Q: A tryptophan, the only one in this DUF5085 family protein from Eubacteriales, lies on a strand at the site in question. What does a 66-residue minibinder need to fit there?

The target sequence is: MINYMKKNNVEYFNLVRYRNWIRQEKLSTLYDELNRVINGNNAKKCGPLISCTHFLRKNGEAIELDFEIMVPIDKDIPLTLEFCMCDKFYIEKVLDIHVVTSKFSFEKEMTEINQYIRENNILPKTATYSFLEKDDNEMIDTHIIFGI

The starting binder is: MTDKEKKFFRRFRKKIRKMAEEFLEDNEEVRFTFRDKDEDDDDEKELMLYLNSLLNFFDIMMSPFK

A: The structures here are computed, and every verdict on binding comes from scoring them, with nothing measured. Each round changes the binder and compares it with the reference, the best design so far.

Q: Round 1 is Lys4Gln + Phe58Leu. Lys4 rests on the target's Phe104, and Phe58 on its Gln24. What does this do to affinity?

A: The prediction leaves it about level, so the reference stays. Both replacements keep their partners, suggesting some tolerance at these helix positions.

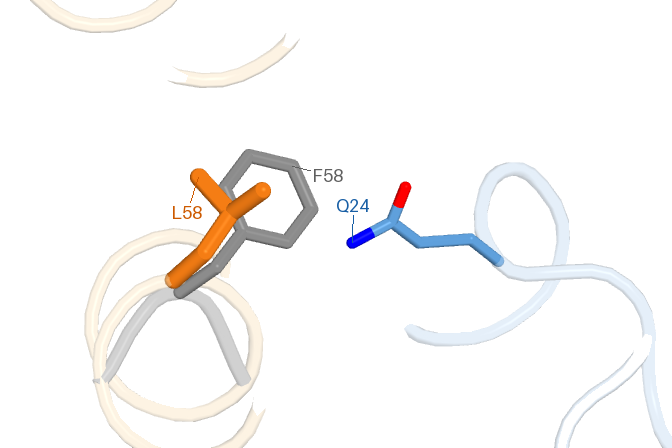
Phe58Leu beside the target's Gln24, with the old side chain gray, the new one orange and target residues blue. Each close-up shows one of several predicted models, with close polar atoms joined by dashes; the text goes by what most predictions agree on, which may be fewer bonds.

Q: Round 2 is Arg31Leu + Phe32Trp. Arg31 lies against the target's Phe55, while Phe32 meets its Thr53, Phe55 and Leu56 and pairs backbones with His54. Would this improve on the reference?

A: No, it is a predicted setback, and the binder cannot be placed reliably. Tryptophan may be too bulky, but either change could be responsible.

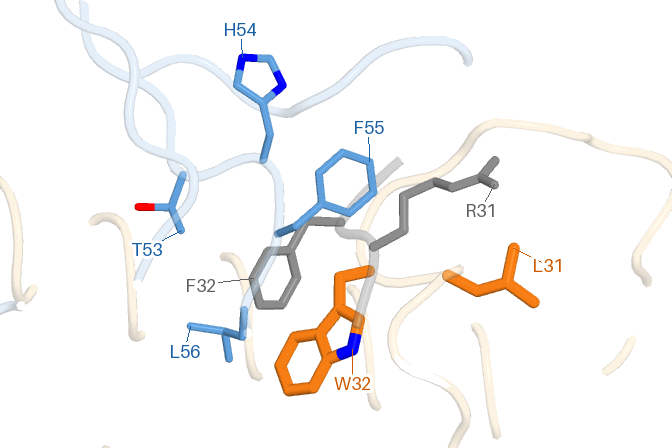
Arg31Leu + Phe32Trp with the target's Thr53, His54, Phe55 and Leu56.

Q: Round 3 is Ser53Asn + Ser63Tyr. The serines touch the target's Met110 and Tyr31, respectively. Is this bad news for binding?

A: No, good news in the model, and this becomes the reference. Asn53 stays on Met110. From its loop, Tyr63 reaches the target's Tyr31, Leu49 and Leu132 and hydrogen-bonds to Asn35 and Lys45. A ring with a polar tip plausibly suits that mixed surface, though Asn53 may contribute.

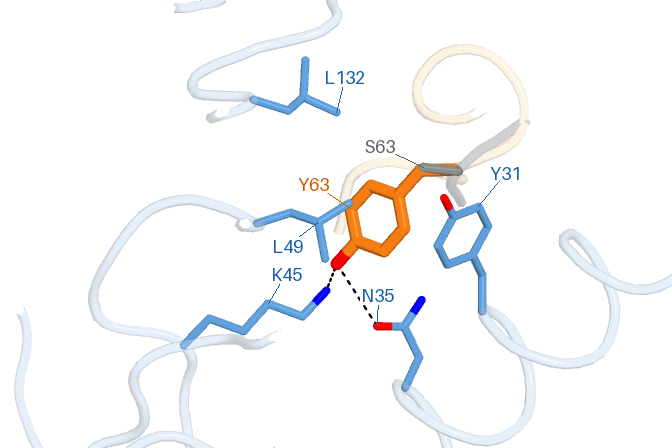
Ser63Tyr among the target's Tyr31, Asn35, Lys45, Leu49 and Leu132.

Q: Round 4 is Tyr50Glu, replacing a second-helix ring that covers the target's Met110 and Asn114. Harmful or helpful?

A: Harmful, the prediction says. Glutamate only grazes Asn114 and leaves Met110, probably because a charged group is a poor cover for methionine.

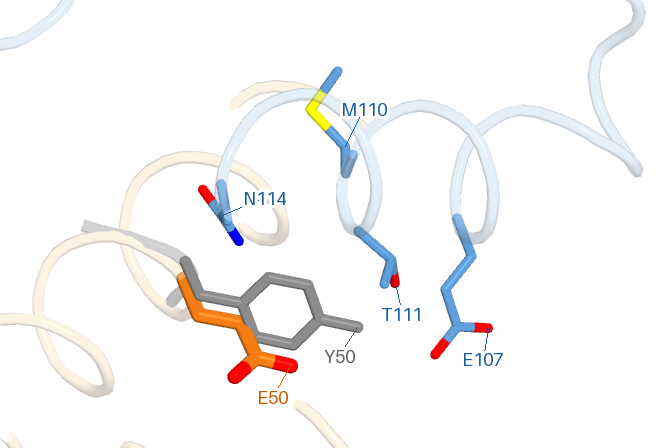
Tyr50Glu near the target's Glu107, Met110, Thr111 and Asn114.

Q: Round 5 is Glu21Asp + Leu55Ile. Glu21 brushes the target's Ile63, and Leu55 contacts its Thr53 and Leu65. Which way, if any, does binding move?

A: It is predicted to stay put, and neither change is kept. Asp21 remains marginal and Ile55 retains Leu65, so the similar chemistry seems adequate.

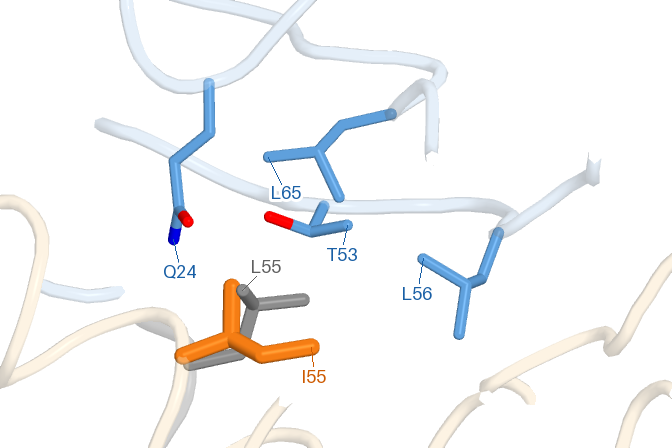
Leu55Ile with the target's Gln24, Thr53, Leu56 and Leu65.

Q: Round 6 is Asn56Ser. This second-helix asparagine hydrogen-bonds to the target's Thr53 and the backbone of Thr128. What happens to affinity?

A: Little, by computation, and Asn56 stays. Serine hardly reaches the target's Thr128 and Ser130, but the binder's Asn52 picks up a bond to the Thr128 backbone, perhaps compensating.

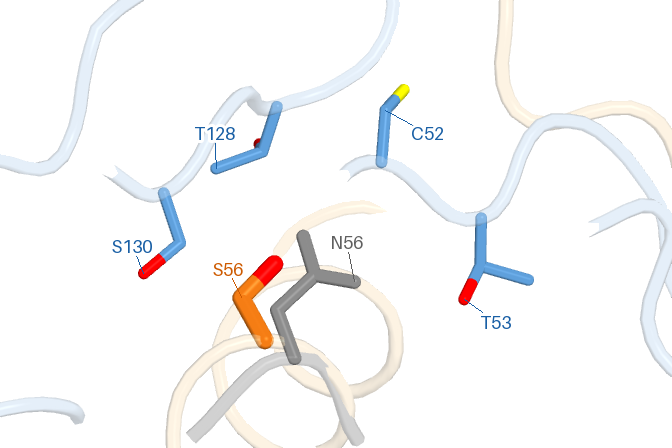
Asn56Ser near the target's Cys52, Thr53, Thr128 and Ser130.

Q: Round 7 is Arg13Lys + Asp59Ala. Arg13 skims the target's Gln24 and Glu25. Asp59 hydrogen-bonds to its Gln24, touches Leu27 and Phe67, and bonds through its backbone to Tyr31. Would swapping improve the reference?

A: Yes, a predicted improvement, and both changes carry forward. Lys13 has no lasting contact, while Ala59 keeps Phe67 and the backbone bond. Removing a charge from hydrophobic surroundings may help, though neither change is tried alone.

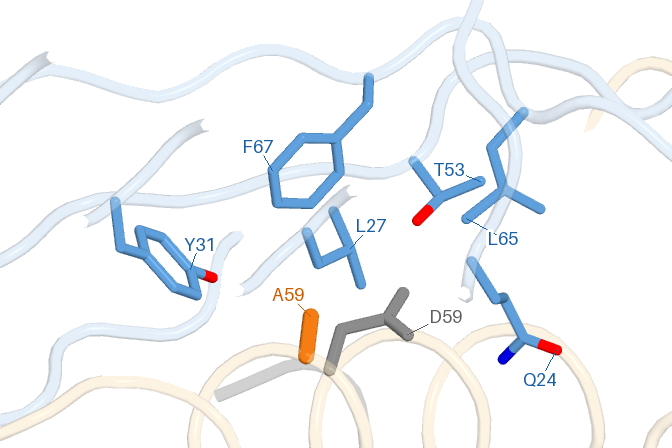
Asp59Ala among the target's Gln24, Leu27, Tyr31, Thr53, Leu65 and Phe67.

Q: Round 8 is Leu24Val + Met61Phe. Leu24, in the first helix, nestles against the target's Leu56, Arg57 and Ile63, and Met61 against its Lys103. Is this bad news?

A: Yes, modelled binding weakens. Phe61 keeps Lys103, but Val24 trades Ile63 for Lys58, and the binder's Glu28 loses its backbone bond to Lys58. Valine may be too short, though Phe61 could share the blame.

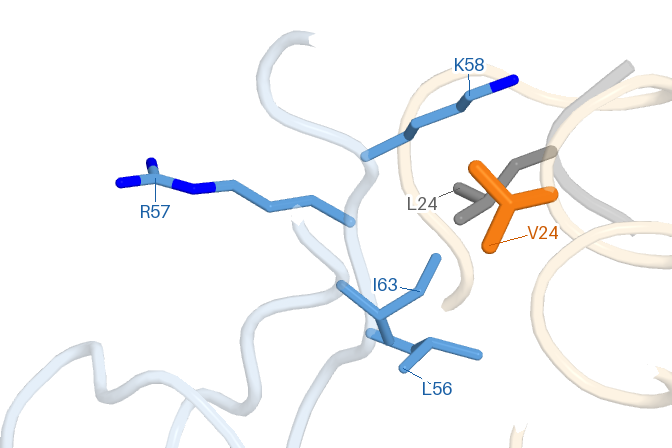
Leu24Val beside the target's Leu56, Arg57, Lys58 and Ile63.

Q: Round 9 puts Leu24Phe alone against those same target residues. Harmful or helpful?

A: Harmful, as modelled. The ring keeps leucine's partners and adds the target's Lys58, so the contacts don't explain the drop. Shape may matter more than bulk.

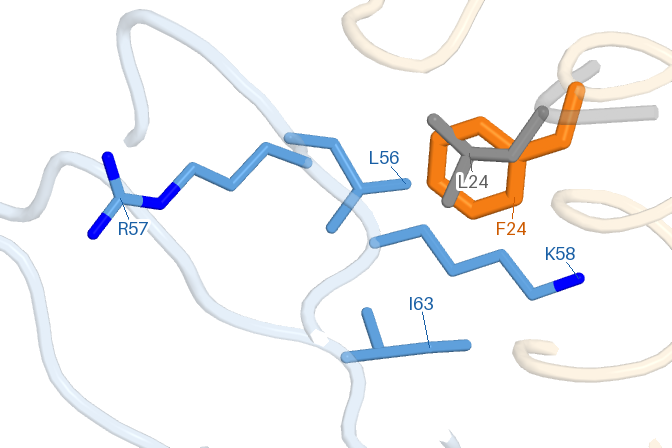
Leu24Phe beside the target's Leu56, Arg57, Lys58 and Ile63.

Q: Round 10 is Leu51Val + Tyr63Phe. Leu51 grazes the target's Leu56. Tyr63 meets its Tyr31, Leu49 and Leu132 and hydrogen-bonds to Lys45. Where does binding go?

A: Steeply downward in the prediction. Val51 makes no consistent contact. Phe63 keeps Tyr31 but shifts toward the target's Leu27 and Ser28, abandoning its other partners. The hydroxyl probably helps position the ring, although its loss is not tested alone.

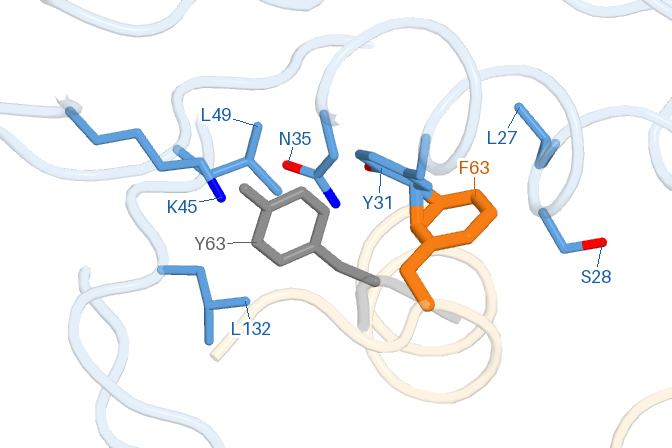
Tyr63Phe with the target's Leu27, Ser28, Tyr31, Asn35, Lys45, Leu49 and Leu132.

Q: Round 11 is Phe32Gln + Tyr63Val. Phe32 spans the target's Thr53 through Leu56, and Tyr63 sits as just described. What does this do to affinity?

A: It greatly reduces predicted affinity, leaving no trustworthy arrangement of the complex. Losing both rings likely removes anchors at separate sites, but their shares cannot be told apart.

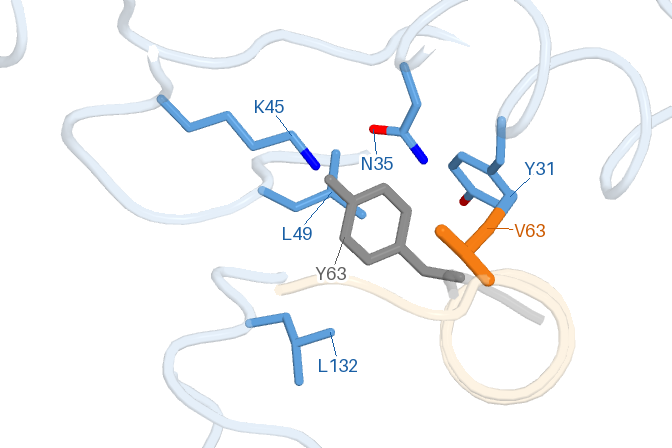
Tyr63Val with the target's Tyr31, Asn35, Lys45, Leu49 and Leu132.

Q: Round 12 is Met62Val, where the second helix touches the target's Tyr31. Would this improve on the reference?

A: No, it is a sideways move in the model and is not adopted. Valine keeps Tyr31 and adds the target's Leu27, so a smaller hydrophobic group apparently suffices.

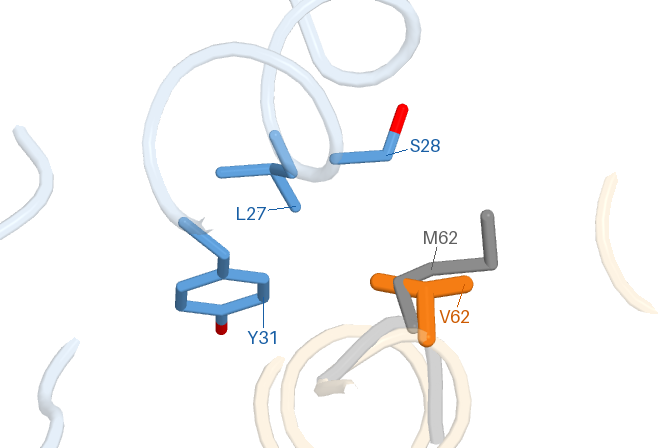
Met62Val near the target's Leu27, Ser28 and Tyr31.

Q: Round 13 is Val30Tyr. This strand residue pairs backbones with the target's Leu56. Is that bad news?

A: Yes, computed binding falls. The pairing survives, while the binder's Thr33 loses the target's Thr126. The larger side chain may disturb the strand's seating, but the contacts say little.

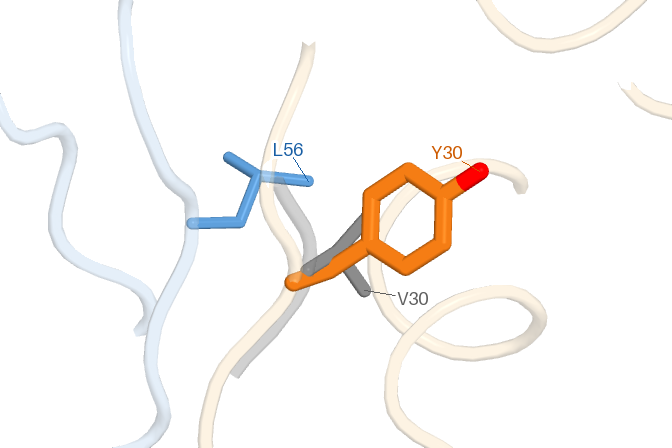
Val30Tyr beside the target's Leu56.

Q: Round 14 is Phe12Leu, in the first helix against the target's Glu107. Harmful or helpful?

A: Helpful by prediction, making this the reference. Leucine keeps Glu107 and gains no partner, so the contacts leave the benefit unexplained.

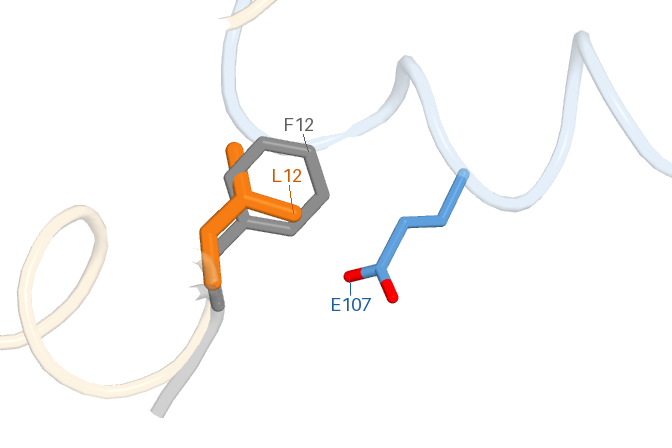
Phe12Leu beside the target's Glu107.

Q: Round 15 is Leu24Val + Tyr50Phe. Leu24 now touches the target's Leu56, Arg57, Lys58 and Ile63, and Tyr50 its Met110 and Asn114. In which direction does binding move?

A: Downward, in the model. Phe50 keeps its partners, whereas Val24 loses Leu56 and Ile63, and the binder's Glu28 again loses its backbone bond. That casts suspicion on valine without clearing Phe50.

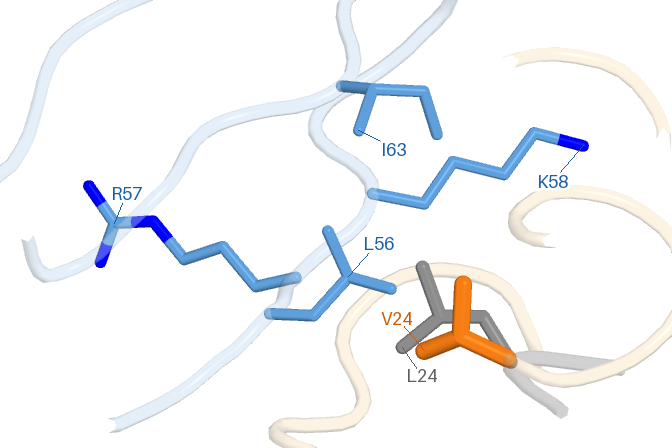
Leu24Val with the target's Leu56, Arg57, Lys58 and Ile63.

Q: Round 16 is Phe57Met. This second-helix ring lies against the target's Lys103, Phe106 and Ile140. How does affinity respond?

A: Expected affinity hardly changes, and Phe57 stays. Methionine holds Phe106 and Ile140 and exchanges Lys103 for the target's Thr142, suggesting that hydrophobic filling matters more than aromaticity.

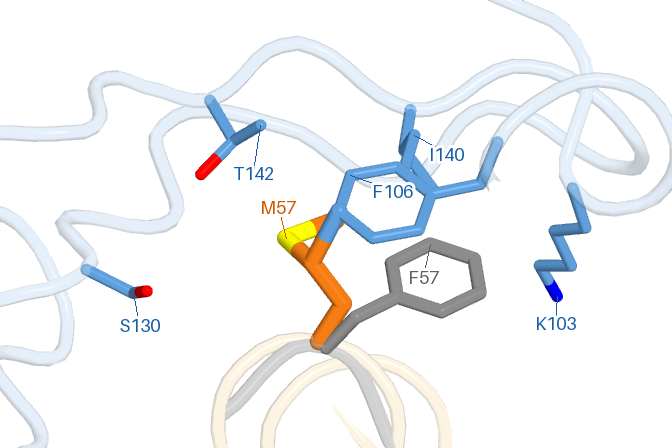
Phe57Met among the target's Lys103, Phe106, Ser130, Ile140 and Thr142.

Q: Round 17 is Glu29Lys, on the strand beside the target's Trp21 and Phe55. Would it improve the reference?

A: No, the prediction is about even, so it is set aside. Lysine touches the same rings, probably because either side chain offers a carbon stem, whatever its charge.

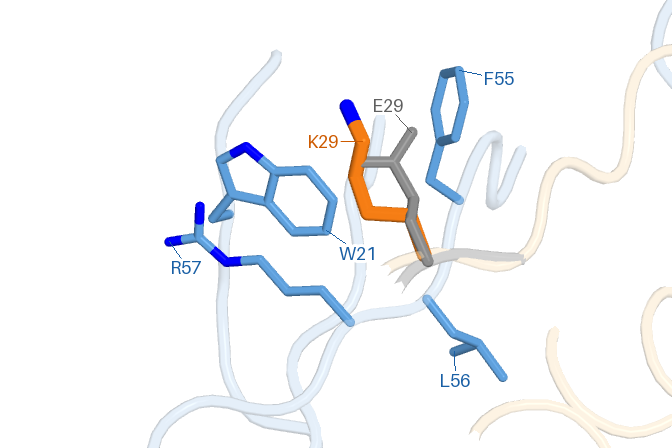
Glu29Lys near the target's Trp21, Phe55, Leu56 and Arg57.

Q: Round 18 is Phe58Tyr, where the ring rests on the target's Gln24. Is this bad news?

A: No, it is predicted good news and becomes the reference. Tyr58 keeps Gln24, and the binder's Asn56 gains the target's Cys52 and Ser130, although Tyr63 loses its bond to the target's Lys45. The new hydroxyl shows no bond to the target, so any benefit may be indirect.

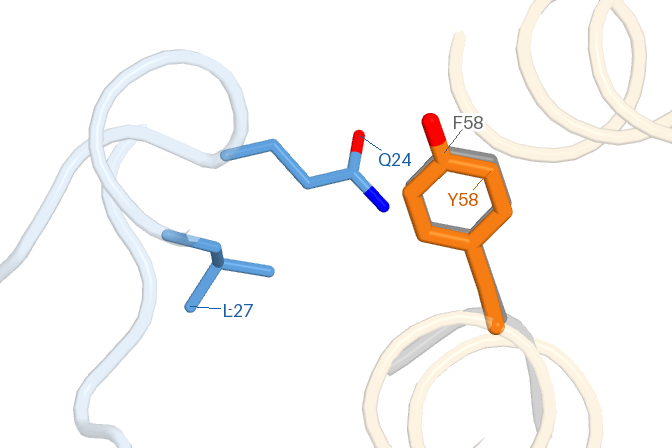
Phe58Tyr beside the target's Gln24 and Leu27.

Q: Round 19 is Phe32Ser, at the ring just beyond the binder's strand that covers the target's Thr53 through Leu56. Harmful or helpful?

A: Very harmful, according to the prediction. Serine keeps the backbone pairing and Leu56 contact and adds bonds to the backbones of Thr53 and His54, but loses Phe55. Those polar bonds apparently cannot replace the ring's packing.

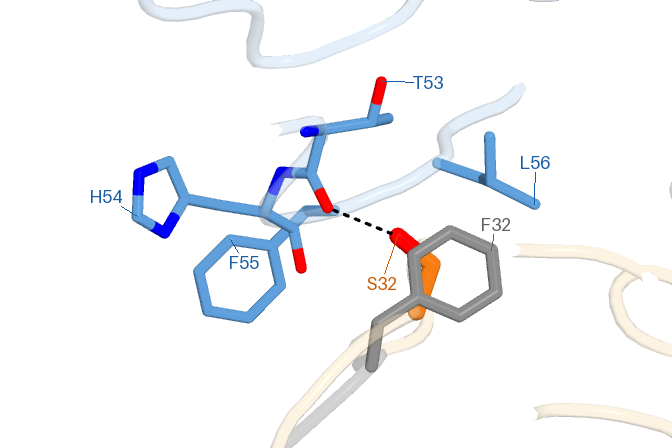
Phe32Ser with the target's Thr53, His54, Phe55 and Leu56.

Q: Which design comes out best?

A: The round 18 reference, carrying Phe12Leu + Arg13Lys + Ser53Asn + Phe58Tyr + Asp59Ala + Ser63Tyr. Its predicted binding is far better than the start's, and its interface is modelled with confidence.

Its sequence is: MTDKEKKFFRRLKKKIRKMAEEFLEDNEEVRFTFRDKDEDDDDEKELMLYLNNLLNFYAIMMYPFK

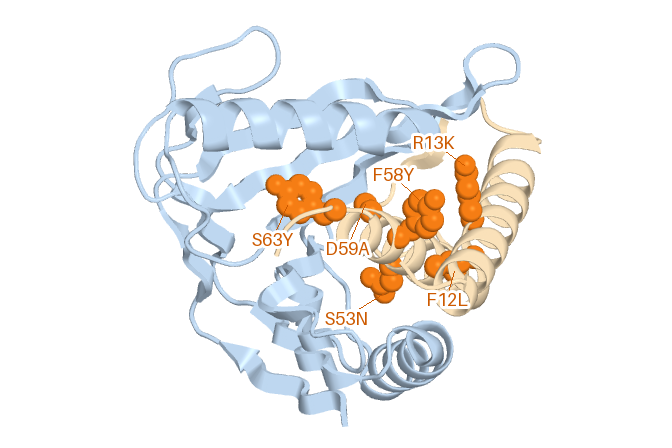
The whole final complex, with the target pale blue, the binder pale orange and side chains that differ from the start as orange spheres.

Q: What does this target want from a binder?

A: The predictions favor backbone pairing along the target's His54 to Lys58 strand, supported by the binder's Phe32, Val30 and Leu24. They also favor Tyr63, with its ring and hydroxyl, beside the target's Tyr31, Leu49 and Asn35. On the binder's second helix, they support a ring at 50 over the target's Met110, a hydrophobic side chain at 57 and tyrosine at 58. Leucine is preferred at 12, while Ala59, Asn53 and Lys13 succeed only as parts of paired changes. Binder positions 29, 56 and 62 tolerate the alternatives tried.

The predictions argue against serine at 32, glutamate at 50, phenylalanine at 24 and tyrosine at 30. Paired changes also advise caution with valine at 24, other replacements for Phe32, and anything that strips Tyr63 of its ring or hydroxyl.